The target was a YbgC/YbaW family acyl-CoA thioesterase from Planctomycetota. Its binding site combined an exposed β-strand edge with a neighbouring helix and the loops beside them.

Target sequence: MTVAKHETSVRVRYAETDRMGIVYHGNYFQYFEIGRTEAMRSLGATYRALEERGFALAVVECAANFRAAAKYDDELRIVTIPAPAGRVRLRFDYEIWRGEKLLCEGFTVLACLREGKPVELPPEIRAMIGTA

Starting binder, 76 residues: DLKEQFKSVAEVISKNLSKDFGDFEYEEVNLPPSEDESAAPKEYRAIFPNSTYTVYLKMRKLSPDVERVRLSIVEN

Nothing was measured in the lab, and both the structures and the outcomes were computed.

In the starting model, the binder's third strand paired with the target's strand through backbone hydrogen bonds to V60, C62, A64 and F66. The binder's helix lay against target Y24, H25, G26 and F29. Each design was made from the best design so far, and its edits were carried forward only if it improved on it.

The first design changed E to Q at position 4 and V to I at position 69. Binder E4 had rested on target Y24, while V69 had packed against target F29 and F66 and paired with A64. For this binder, the edits were predicted to be about neutral. I69 kept those contacts and added target H25, but Q4 let go of Y24, and binder Q5 and S8 lost backbone hydrogen bonds to the target. Gains and losses may have cancelled.

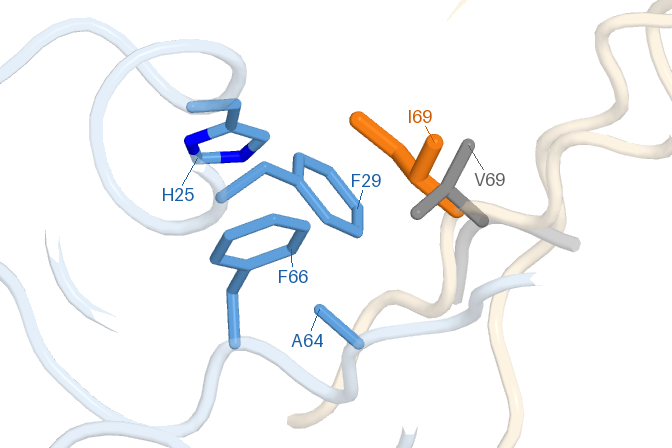
V to I at position 69 beside target H25, F29, A64 and F66, with the old side chain gray, the new one orange and the target blue. Only one of the repeated predictions is pictured each time, with dashes for its possible hydrogen bonds; only those that persist from model to model count as bonds in the text.

Next came D to Q at position 20 and F to Y at position 21, two helix residues without a steady hold on the target. The modelled interface bound far better, and this became the best design so far. Both new side chains packed against target A58, and Y21 hydrogen-bonded to the backbone of V59. Tyrosine's hydroxyl and glutamine's longer, uncharged side chain probably let the helix reach a further stretch of the target's strand.

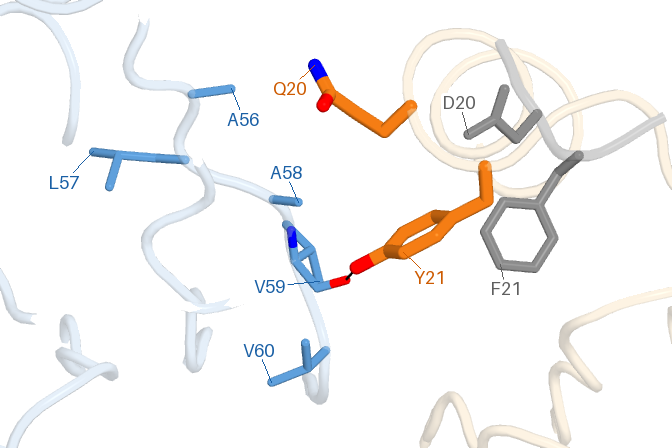
D to Q at position 20 and F to Y at position 21 near target L57, A58 and V59, with the old binder laid onto the new pose.

Y to L at position 21 was paired with I to W at position 73. Binder Y21 had held target A58 and V59, and I73 had paired with and packed on target V60. Introducing these edits was predicted to lower binding. W73 still touched V60, but L21 made no steady contact and binder Q20 slipped off A58. Leucine presumably lacked the reach and the hydroxyl, though the bulky tryptophan may have contributed.

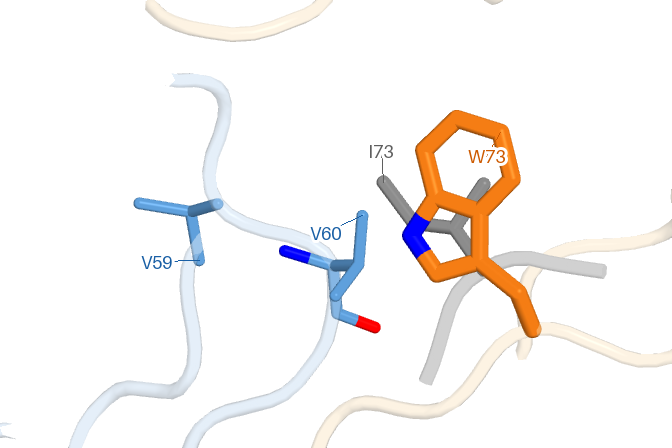
I to W at position 73 beside target V59 and V60.

Another design changed Y to F at position 53, which had no steady target contact, and L to Q at position 71, which had paired with and packed against target C62. This was expected to leave the binder far less able to bind, and no reliable complex emerged. A polar amide may have been a poor fit where leucine had covered cysteine, although losing the Y53 hydroxyl could also have disturbed the binder's fold.

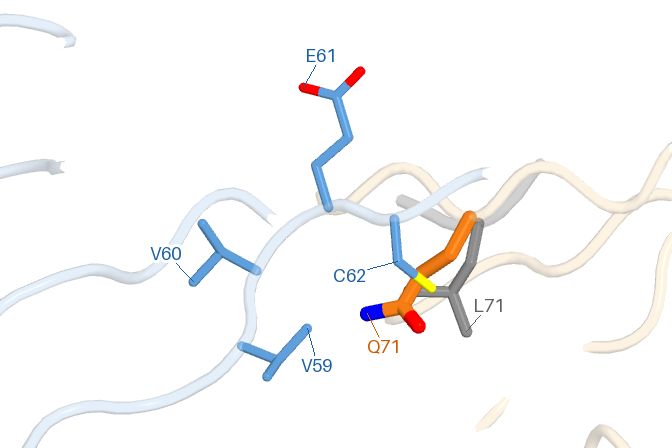
L to Q at position 71 beside target V59, V60, E61 and C62.

Y to D at position 21 came with L to I at position 62. Binder Y21 had engaged target A58 and V59, whereas L62 had only grazed N65. The variant was predicted to bind worse. I62 remained marginal, D21 made no steady contact, and binder Q20 again left A58. A short carboxylate seemed unable to replace the tyrosine, despite extra packing by the binder's third strand.

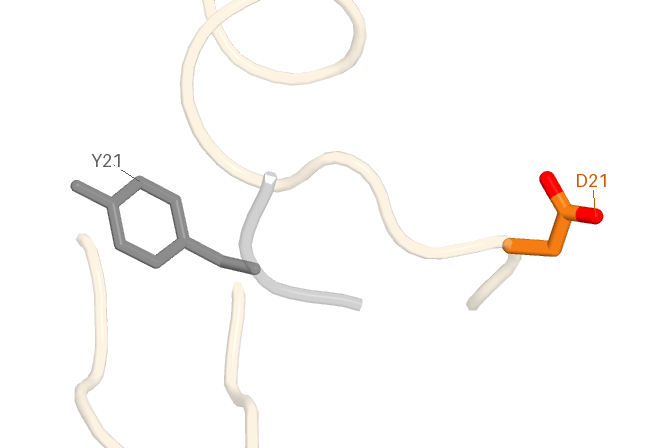
Y to D at position 21, with the old binder laid onto the new pose and no target residue near enough to draw.

Y to D at position 21 was then combined with V to W at position 69, where the valine had sat among target F29, A64 and F66. These edits were predicted to hinder binding severely. D21 again found no partner. W69 hydrogen-bonded to target H25 but no longer packed on F29 or A64, and binder Q5 and M59 lost their packing on H25. The indole was probably too large for this space.

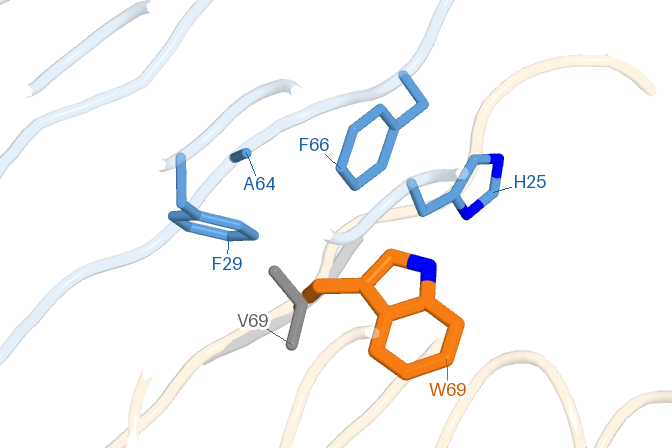
V to W at position 69 among target H25, F29, A64 and F66.

The next edits were R to D at position 68 and V to T at position 69. Binder R68 had hydrogen-bonded to target N65, next to the hydrophobic contacts of V69. The computed interface was far worse, with no dependable pose. Threonine would have put a hydroxyl against aromatic rings, and aspartate reversed a charge and favors strands poorly, so either could have been responsible.

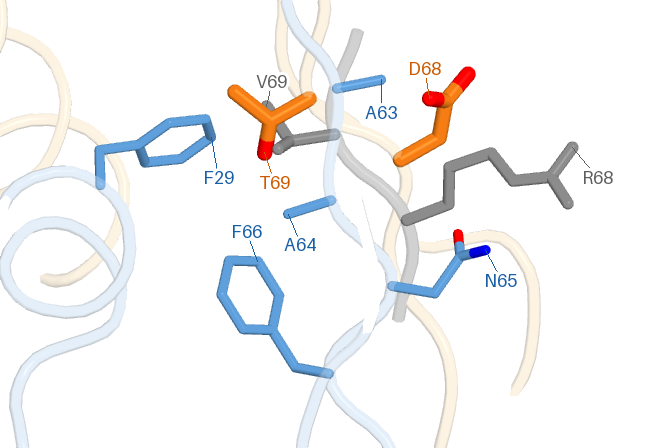
R to D at position 68 and V to T at position 69 near target F29, A64, N65 and F66.

D to N at position 36, in a loop with no steady target contact, accompanied V to S at position 66, which had packed against target R67. Introducing them was predicted to lower binding sharply. Binder S66 only brushed target F66 and R67, and binder V69 lost its packing on A64. Valine suits a strand and can lie along arginine's aliphatic stem, so serine may have loosened this end of the pairing.

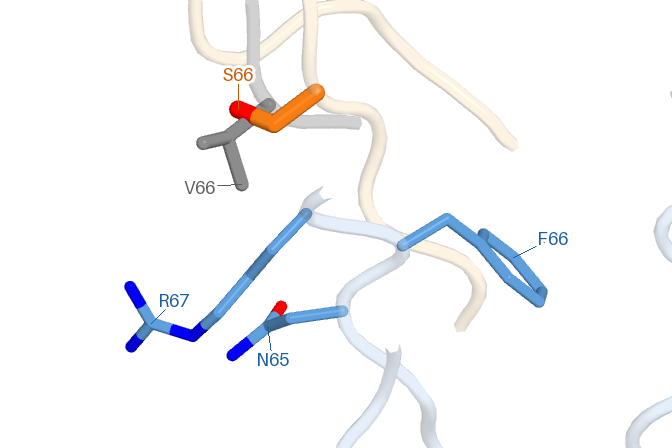
V to S at position 66 near target N65, F66 and R67.

E to Y at position 4 was tried with V to D at position 66. Binder E4 by now only skimmed target Y24, and V66 lay on target R67. The binder was expected to be less able to bind. Y4 packed on Y24, but D66 formed no salt bridge with R67, and the binder's R68 lost its hydrogen bond to target N65. Nonpolar packing appeared to suit position 66 better than a complementary charge.

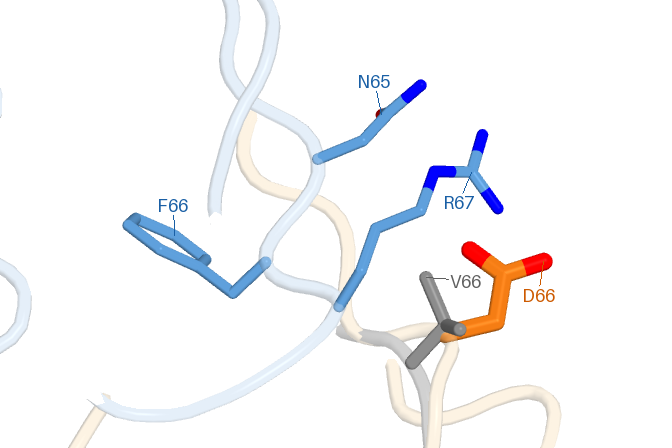
V to D at position 66 near target N65, F66 and R67.

The following design changed V to S at position 9 and E to Y at position 67. Binder V9 had packed on target H25, G26 and F29, while E67 had hydrogen-bonded to H25 and paired with F66. It was predicted to bind far worse. S9 traded its packing for a hydrogen bond to the G26 backbone, and Y67 leaned on H25 without hydrogen-bonding to it. Swapping the polar and nonpolar roles around this histidine likely mismatched the surface.

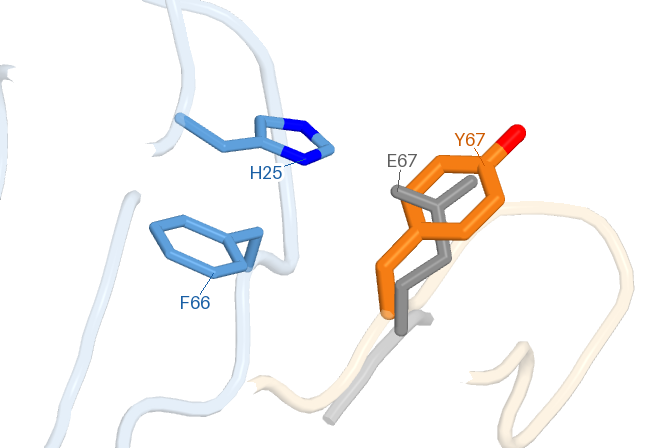
E to Y at position 67 beside target H25 and F66.

S to K at position 8 came with R to Q at position 68. Binder S8 had touched target Y24 and hydrogen-bonded to the G26 backbone, and R68 had bonded to N65. These edits were predicted to hinder binding. Q68 kept its bond, but K8 retained only the Y24 packing, while binder V9 and V12 lost target F29 and G26, respectively. The long lysine may have pushed the helix away.

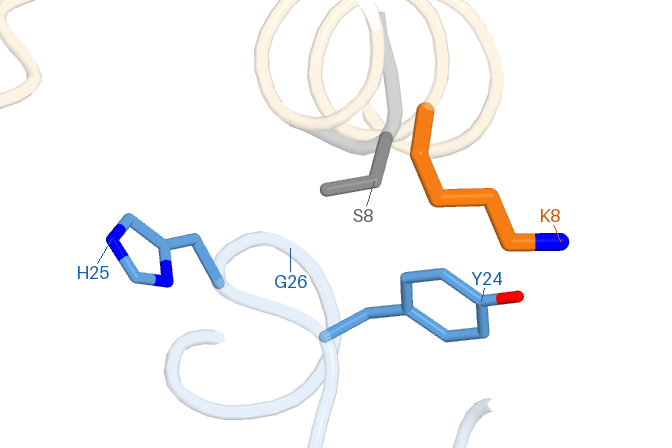
S to K at position 8 beside target Y24, H25 and G26.

Then came Q to W at position 20 and V to Y at position 66, replacing residues that had packed on target A58 and R67, respectively. The modelled interface bound far worse. W20 shifted to target V59, and Y66 kept R67 and added a hydrogen bond to N65, yet binder V69 lost target A64. The large rings may have made their contacts at the cost of the central fit.

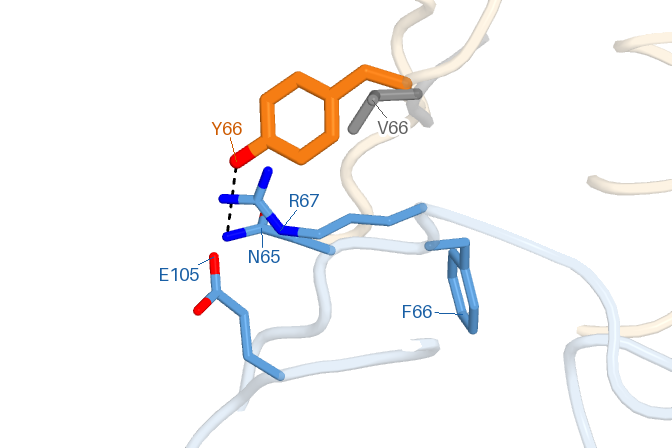
V to Y at position 66 near target N65, F66, R67 and E105.

R to I at position 68 was paired with S to I at position 72. Binder R68 had bonded to target N65, and S72 had only brushed V60 and E61. Introducing both was predicted to lower binding greatly, and the binder could not be placed with confidence. Isoleucine's side chain cannot hydrogen-bond, and this face of the strand, opposite target N65 and E61, may have needed to stay polar.

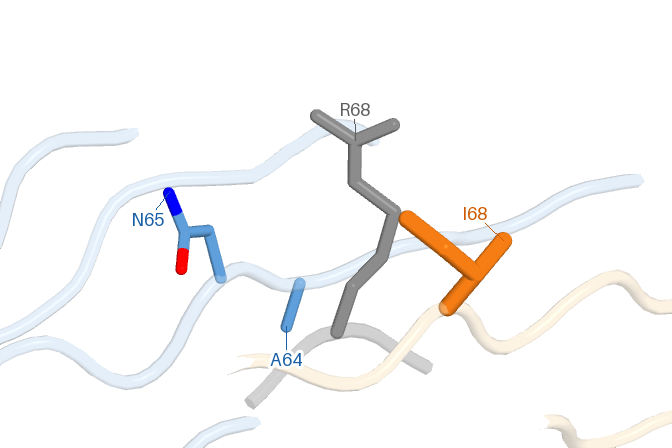
R to I at position 68 beside target A64 and N65.

R to Q at position 68 returned with V to L at position 69. The old residues had held target N65 and the F29, A64 and F66 cluster, respectively. This was expected to leave the binder less able to bind. Q68 preserved the hydrogen bond, but L69 stopped packing on A64, and binder Q5 and S8 lost contacts around target Y24 to G26. Leucine, which branches farther from the backbone, perhaps fitted less snugly.

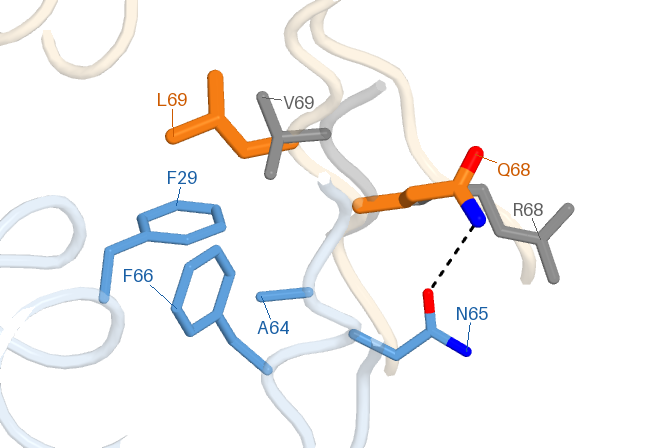
R to Q at position 68 and V to L at position 69 near target F29, A64, N65 and F66.

The next design changed Q to N at position 5 and I to V at position 73. Binder Q5 had packed on and hydrogen-bonded to target H25, and I73 had paired with and packed on V60. It was predicted to bind better and became the best design so far. Both shorter residues kept their contacts. Binder S8 and Q20 gained hydrogen bonds to the backbone of target H25 and V59, respectively, and binder M59 moved from H25 to F66. The trimming may have let the binder settle closer, though neither edit was tested alone.

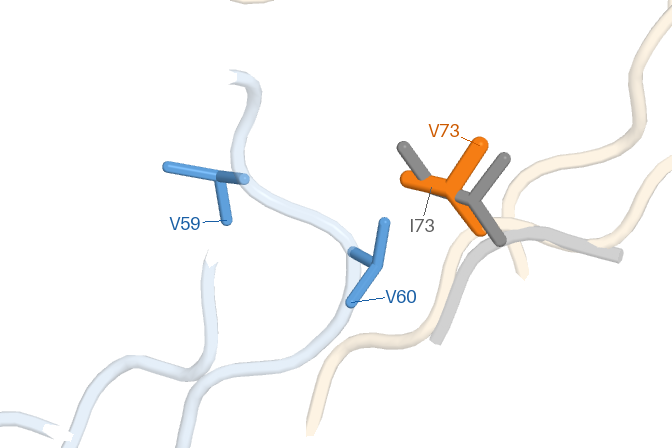
I to V at position 73 beside target V59 and V60.

V to I at position 12, which had rested on target G26, was combined with V to L at position 69, which had contacted F29, A64 and F66. The edits were predicted to hinder binding severely. I12 lost G26, L69 again lost its packing on A64, and binder N5 and S8 gave up hydrogen bonds to target H25. The added bulk probably disturbed the seating of the helix.

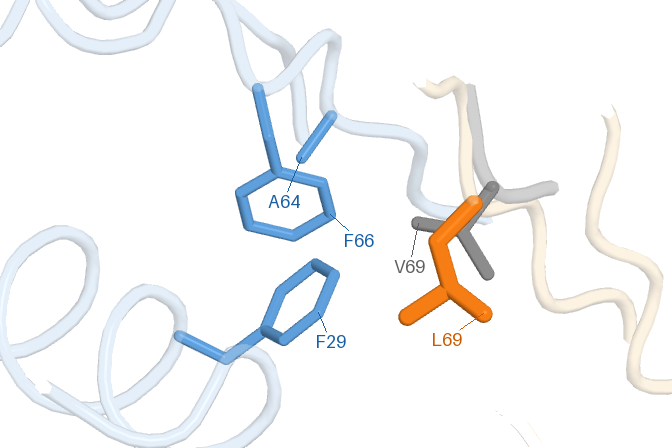
V to L at position 69 among target F29, A64 and F66.

V to I at position 12 was also tried with R to Q at position 68, whose original residues had touched target G26 and N65, respectively. The computed interface bound far worse. Both contacts survived, but binder Q20 lost its hold on target L57, A58 and V59. An extra methyl against the glycine may have shifted the helix, with consequences farther along it.

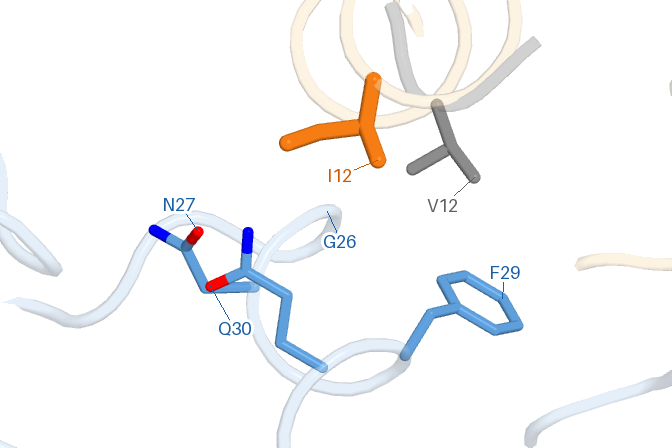
V to I at position 12 near target G26, N27, F29 and Q30.

Y to G at position 44, a first-strand residue with no steady target contact, accompanied R to Q at position 68, the partner of target N65. Introducing them was predicted to lower binding. Q68 kept the bond and no contact was lost, so the contacts did not explain the result. Glycine may have weakened the binder's sheet, or arginine's charge may have mattered.

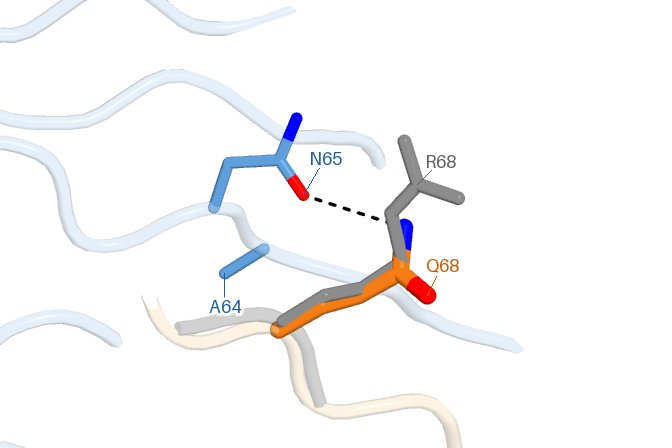
R to Q at position 68 beside target A64 and N65.

Q to E at position 20 came with Y to F at position 21. Both old residues had packed on target A58 and hydrogen-bonded to the V59 backbone, and Q20 had also bonded to L57. The binder was expected to be far less able to bind. Neither replacement kept a steady contact. Each edit removed a side-chain hydrogen-bond donor, suggesting that the target's backbone here needed polar partners as well as packing.

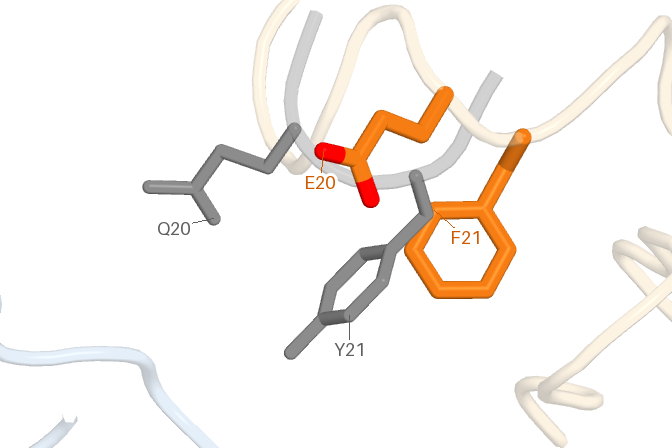
Q to E at position 20 and Y to F at position 21, with the old binder laid onto the new pose and no target residue near enough to draw.

The best design overall carried Q to N at position 5, D to Q at position 20, F to Y at position 21 and I to V at position 73. It was predicted to bind far better than the start, with a confidently modelled interface.

Final binder: DLKENFKSVAEVISKNLSKQYGDFEYEEVNLPPSEDESAAPKEYRAIFPNSTYTVYLKMRKLSPDVERVRLSVVEN

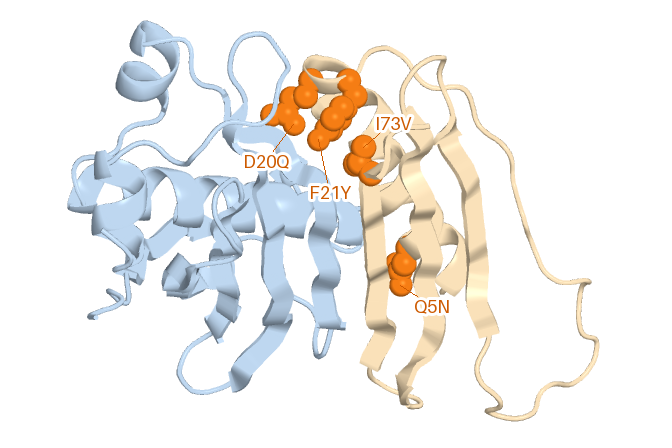
The whole final complex, with the target pale blue, the binder pale orange and the side chains that differ from the start as orange spheres.

Since edits came in pairs, the preferences at single positions remained inferences. The predictions favored a binder strand paired along target V60 to F66, with compact hydrophobic side chains: valine at binder positions 66, 69 and 73, and leucine at 71. Isoleucine appeared tolerable at 69. They also favored binder E67 and R68 as polar partners for target H25 and N65.

On the binder's helix, they favored small residues, N5, S8, V9 and V12, against target Y24 to F29, followed by Q20 and Y21 to cover target A58 and hydrogen-bond to the nearby backbone. They argued against extra bulk at binder positions 8, 12 and 69, polar replacements at 9, 66, 69 and 71, and any loss of the glutamine and tyrosine pair at 20 and 21.